User: How can a binder cover exposed hydrophobic side chains while also satisfying the acidic loop and backbone groups beside them? That is the problem at this site on the DNA polymerase beta domain protein region from Spirochaeta thermophila.

The target is: MLKEGSKKKQHKGGELVPMKNEKMNRQELISLLRTLKPVLEDRYRIRSIALFGSFARDEQSQSSDIDLLVEFEEEADLFDLVGASQYLERHLHRPVDLVSSRALRENLQESVRKDVVFV

The starting minibinder, our first parent sequence, is: SVEMVIAVLEPMLKIYKMTRSPETKEVTASVAYAILNEEPEVSVPEPNDDEYLRLMVNSAPRLVELFQEMNEEEKERVKAALRRILKELAQ

A model of the two together, with the target as the first chain:
């Protein structure tokens, strides 16, 4: 049987060029969040950000939401919360859940704090 | 502006559902009530260190004011969105 080397190199159906939202792991998410953090602080009155939940444990699935603990500046309002969430979803291409770090109960807080990754 | 008010409704009602703060529940419920009944104002409590209470206190008068400035079609859009979210959270 004659081998015709590669008569033609076929373009694979999903190219190697990364698509946004393609298989993002914990470290890639942390890197992206660090890049986005100055905008969150300056535009949306966020004082601090930490990752928790499945992404923090590196146990995310393709359908996992990104869970963030946030602290807001004193003057922040719900428009800041929504704006930050929409900004993050646009740049991270996944649903983002912003939870107040001060609102967590102490018992749940202990469990969550073991997984938290500060950005 | 109508779109931004609608976008705030879901996180507002999620705060209502998850908070243990009676003051936060009350101001959140008061905003929802004022929208559904077209009340012109809402009273807010003094803020404290509860972050969701601060977010609500900072938001509530502006939300009601923005809603009151809308025309009738826009108001119906906001009220319809609010009713839909309330149904979803009741499940």

Advisor: Every structure and binding effect here is computed, not measured. The binder's first and third helices cover target Leu78, Phe79 and Val82, and the third also hydrogen-bonds to the target around Glu74 and Ser100.

User: Would the Ala7Pro mutant be predicted to bind more weakly than the parent sequence, or more strongly?

Advisor: More strongly, most likely, and it becomes the parent sequence. Either residue in helix 1 only grazes target Val82 and Gln86, but binder Pro11 replaces Met4 against Val82. Proline may subtly reposition the helix.

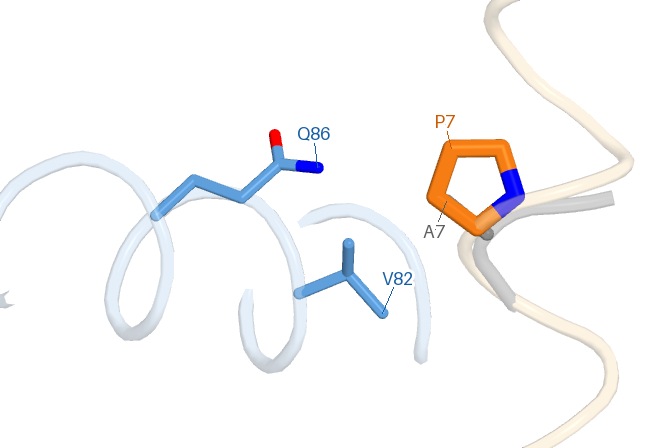
Ala7Pro beside target Val82 and Gln86, with the old side chain gray, the new one orange and target residues blue. Throughout, dashed lines are the polar contacts of just the one model drawn; the description keeps to bonds found in a majority of the models.

User: Do Met56Ala and Asn58Arg together weaken or strengthen the modelled grip?

Advisor: They are predicted to weaken it greatly. In helix 3, alanine loses methionine's packing against target Leu78, while arginine keeps the hydrogen bond to target Glu74's backbone but loses the one to Ala76. Either loss could be responsible.

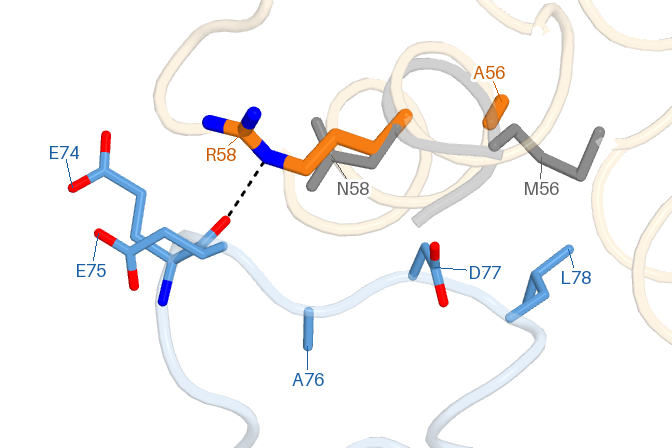
Met56Ala and Asn58Arg with target residues Glu74 through Leu78.

User: Predict which way Leu55Arg with Ser59Ile shifts affinity.

Advisor: Downward; it likely drops sharply. Binder Leu55 rests against target Phe72, Ala76 and Asp77, and binder Ser59 hydrogen-bonds to target Leu78's backbone. The mutant has no reliable bound arrangement, so a buried charge and a missing hydroxyl are only plausible causes.

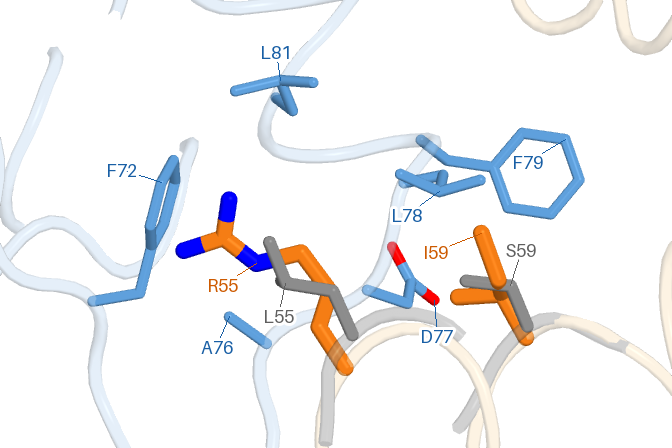
Leu55Arg and Ser59Ile overlaid on the parent's pose, near target Phe72, Asp77 and Leu78.

User: Would Pro11Lys with Glu41Thr be expected to bind more weakly or more strongly?

Advisor: More strongly, most likely, and both swaps join the parent sequence. Lysine keeps proline's contact with target Val82 and reaches Leu81, and it may suit helix 1 better. Loop position 41 has no lasting contact either way. Elsewhere, binder Asp49 gains a salt bridge to target Arg102, and binder Arg54 a hydrogen bond to target Glu74's backbone. Neither swap can take sole credit.

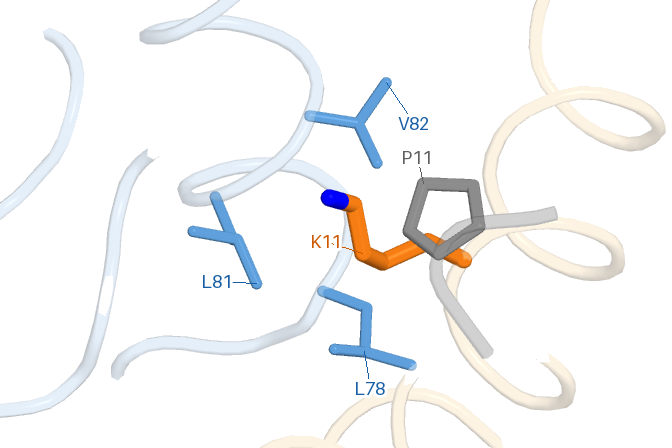
Pro11Lys with target Leu78, Leu81 and Val82.

User: Does Arg62Met loosen or tighten the computed grip?

Advisor: Neither; the predicted grip is essentially unchanged, so the parent sequence stays. Both side chains reach from helix 3 to target Phe79, suggesting that this contact needs no positive charge.

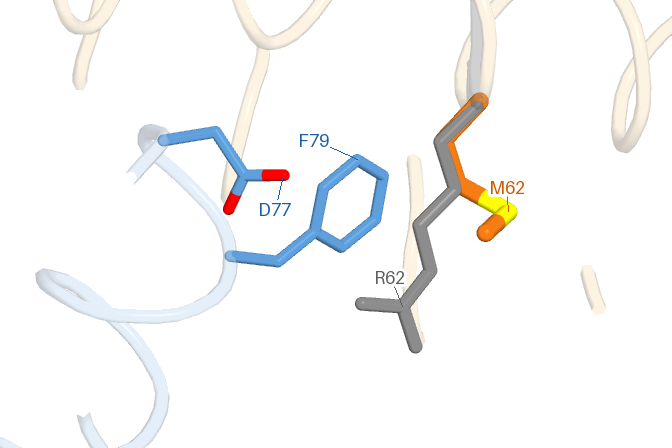
Arg62Met with target Asp77 and Phe79.

User: In which direction do Thr19Val and Glu51Leu move predicted affinity?

Advisor: Downward, likely by a lot. Position 19 stays off the interface. In helix 3, leucine still touches target Phe72 and Ser100 but cannot make glutamate's hydrogen bonds to them, which probably hurts. Binder Tyr52 also loses its bond to the target backbone.

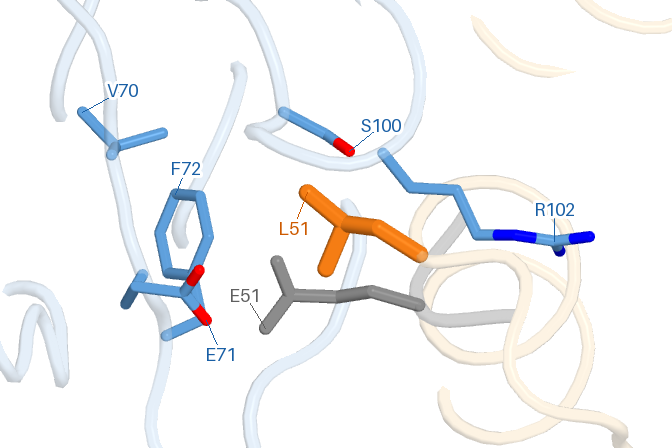
Glu51Leu with target Phe72, Ser100 and Arg102.

User: Would Tyr52Phe with Leu55Met be expected to make a weaker or stronger binder?

Advisor: Weaker, most likely. Without the hydroxyl, position 52 in helix 3 loses its hydrogen bond to target Ser100's backbone, though the ring now meets Leu81 and Val99. Methionine trades target Leu78 for Leu81. The new packing apparently fails to repay the losses.

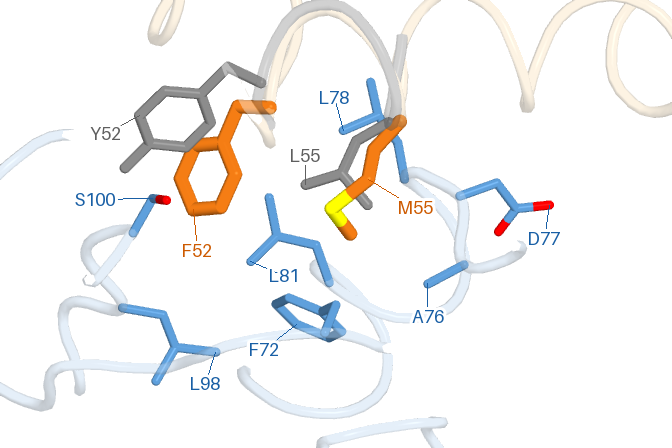
Tyr52Phe and Leu55Met with target Phe72, Leu78, Leu81 and Ser100.

User: Does Lys14Ile weaken or strengthen the modelled hold?

Advisor: It weakens the predicted hold. Neither residue at this helix 1 position steadily touches the target, so direct contacts don't explain it, although binder Asp49 loses its salt bridge.

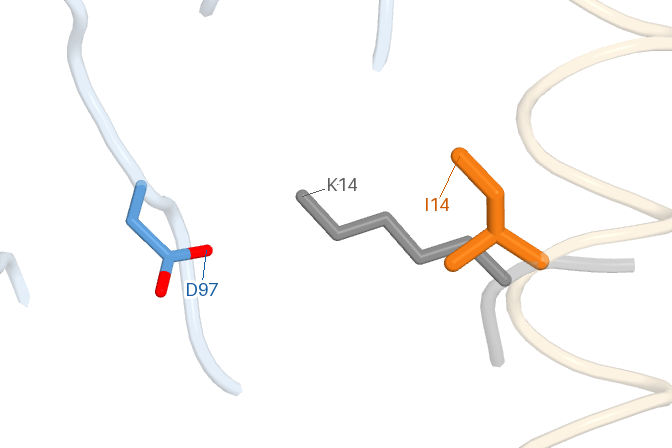
Lys14Ile with target Asp97.

User: Predict how Asp50Glu shifts affinity.

Advisor: In neither direction; it is likely unchanged. This loop residue keeps its charge and still only brushes target Ala103. The swap is not kept.

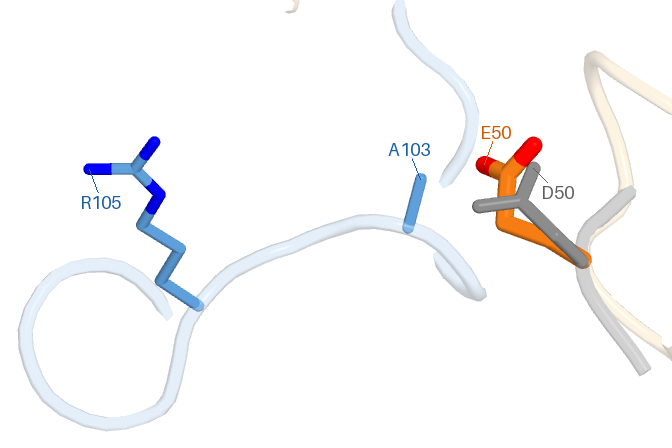
Asp50Glu with target Ala103 and Arg105.

User: Would Val8Trp with Tyr52His be predicted to bind less tightly or more tightly?

Advisor: Far less tightly, most likely. In helix 1, tryptophan keeps valine's contacts with target Leu78 and Phe79 but loses Val82. Histidine drops the bond to target Ser100, and binder Glu51 loses its bond to target Phe72. Excess bulk at one position and shorter reach at the other may both contribute.

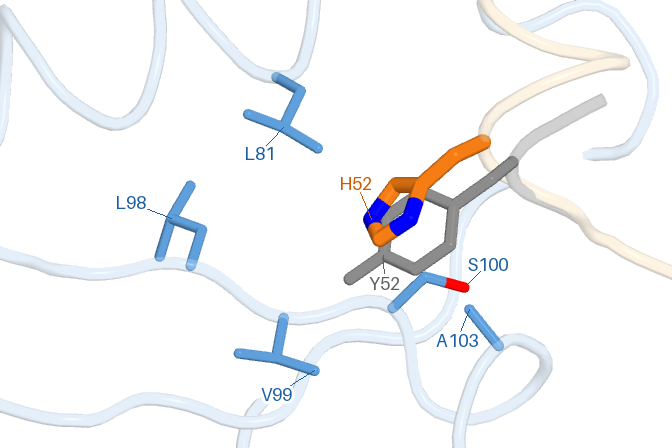
Tyr52His with target Leu81, Ser100 and Ala103.

User: Do Thr19Val and Arg54Pro weaken or strengthen the expected grip?

Advisor: Neither, by prediction, and the parent sequence stands. Position 19 again makes no steady contact. Proline, early in helix 3, gives up the bond to target Glu74 but removes a positive charge near target Arg102, and these effects may cancel. Binder Asp49's salt bridge and Glu51's bond to target Phe72 also disappear.

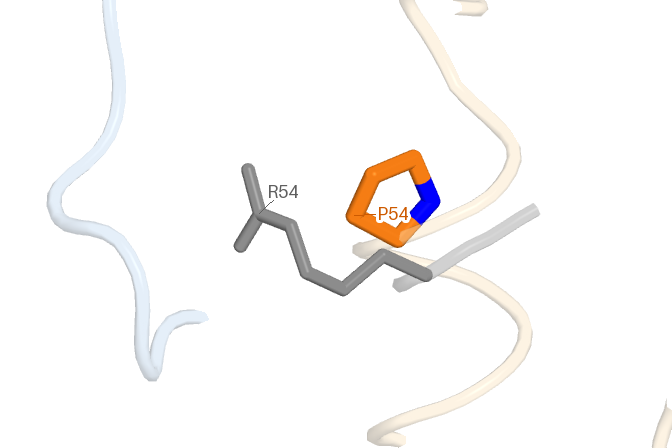
Arg54Pro, with the parent binder overlaid on the mutant's pose.

User: Which way do Tyr52Asp and Ala81Glu push computed affinity?

Advisor: Downward; it likely drops. Aspartate hydrogen-bonds to target Ser100, but lacks tyrosine's bond to that residue's backbone and its packing there and on Ala103. That seems the likelier cause, since binder position 81, in helix 4, stays off the interface.

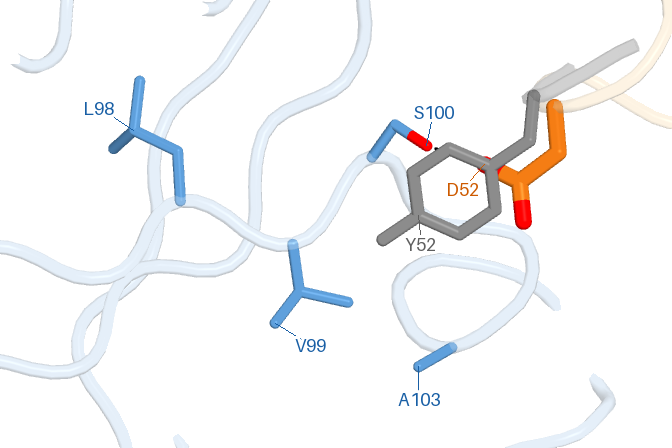
Tyr52Asp with target Val99, Ser100 and Ala103.

User: Is the Leu66His mutant expected to bind more weakly or more strongly?

Advisor: More weakly, most likely. This helix 3 position still meets target Phe79, but polar histidine is probably a poorer cover for that ring than leucine.

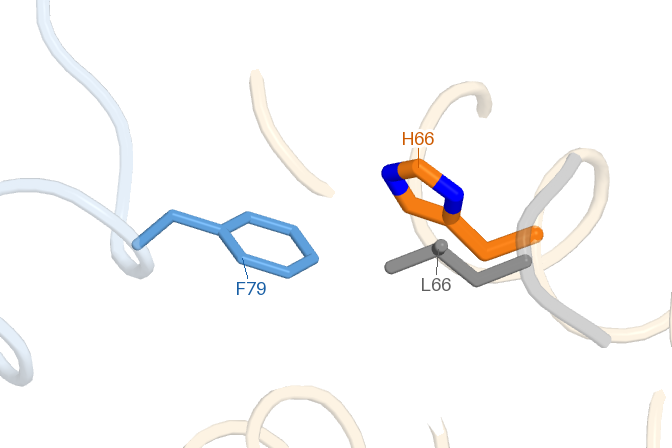
Leu66His with target Phe79.

User: Does Lys11Arg loosen or tighten the predicted hold?

Advisor: Neither; the expected hold is about equal, so lysine stays. Arginine preserves packing against target Leu81 and Val82 and adds a hydrogen bond to Ser85, which may merely replace bonds to water.

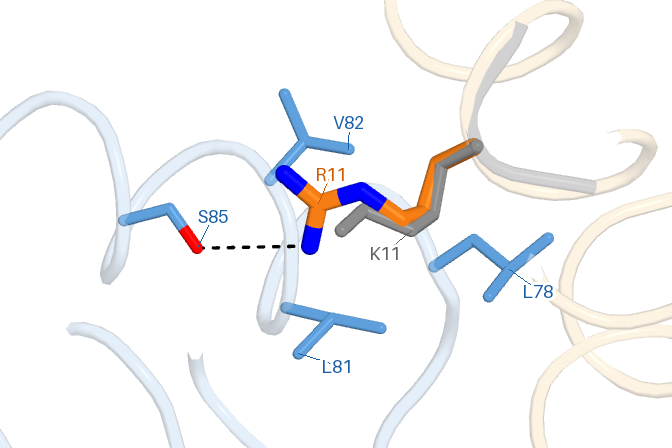
Lys11Arg with target Leu81, Val82 and Ser85.

User: Predict the direction for Met56Trp.

Advisor: Downward; affinity likely falls steeply. Tryptophan still touches target Leu78, while binder Asp49 loses its salt bridge. Contacts hardly explain so large a drop, but the rigid ring may fit poorly where flexible methionine sits.

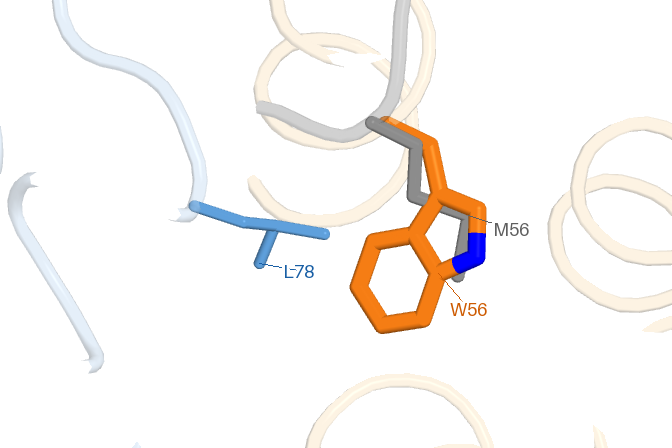
Met56Trp with target Leu78.

User: Is the Arg62Asp mutant predicted to be weaker or stronger than the parent sequence?

Advisor: Weaker, most likely. Aspartate loses the packing against target Phe79 and puts a negative charge near target Asp77, where it is presumably repelled.

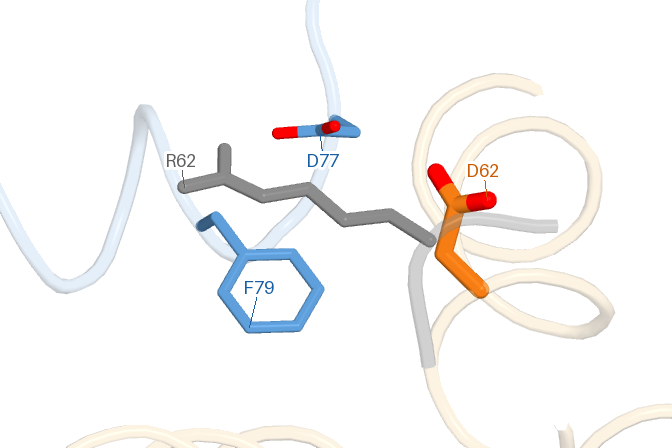
Arg62Asp with target Asp77 and Phe79.

User: Are Val8Ile and Arg62Lys expected to weaken or strengthen the grip?

Advisor: Neither; the modelled grip is much the same, and the swaps are not kept. Both are conservative: isoleucine still meets target Leu78, Phe79 and Val82, and lysine still lies against Phe79.

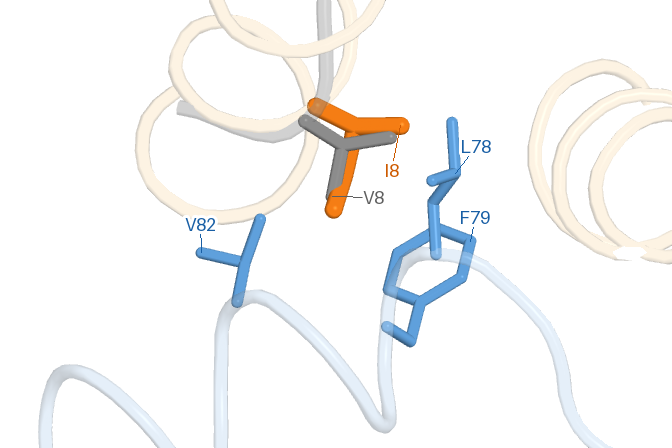
Val8Ile with target Leu78, Phe79 and Val82.

User: Which way do Leu55Ile and Arg62Pro shift predicted affinity?

Advisor: Downward; it likely drops. Isoleucine loses leucine's contact with target Ala76, and proline leaves target Phe79 and may distort helix 3. Their effects cannot be separated here.

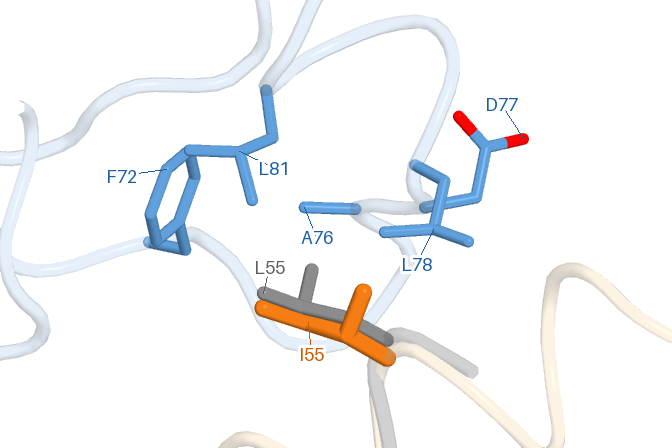
Leu55Ile with target Phe72, Ala76, Asp77 and Leu78.

User: Which design comes out best overall?

Advisor: The one carrying Ala7Pro, Pro11Lys and Glu41Thr, which has a confidently modelled interface and is predicted to bind far better than the start.

Its sequence is: SVEMVIPVLEKMLKIYKMTRSPETKEVTASVAYAILNEEPTVSVPEPNDDEYLRLMVNSAPRLVELFQEMNEEEKERVKAALRRILKELAQ

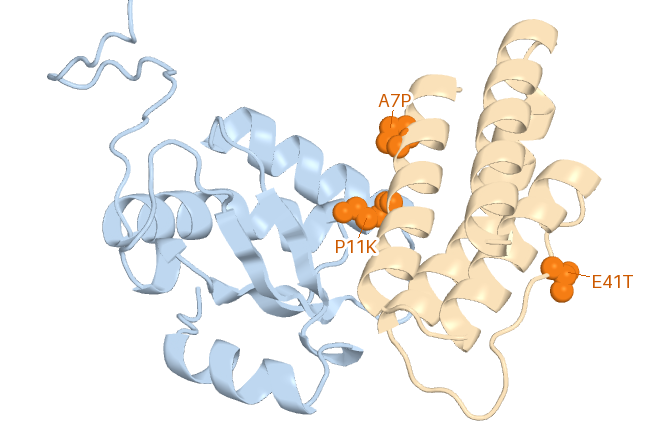
The final complex, with the target pale blue, the binder pale orange and the side chains from Ala7Pro, Pro11Lys and Glu41Thr as orange spheres.

User: What does this target want from a binder?

Advisor: The predictions favor moderately sized nonpolar side chains over target Leu78, Phe79 and Val82: valine or isoleucine at binder position 8, with Leu55, Met56 and Leu66. They also favor proline at binder position 7, lysine or arginine at 11, and a long neutral or positive side chain at 62.

Beside that patch, they favor hydrogen bonds to the target backbone, from binder Glu51 to Phe72, Tyr52 to Ser100, Asn58 to Glu74 and Ala76, and Ser59 to Leu78, although the evidence for these comes from paired swaps.

They disfavor tryptophan at binder position 56, histidine at 66, aspartate at 62 and isoleucine at 14, and they give no support to trading those polar anchors for more hydrophobic packing.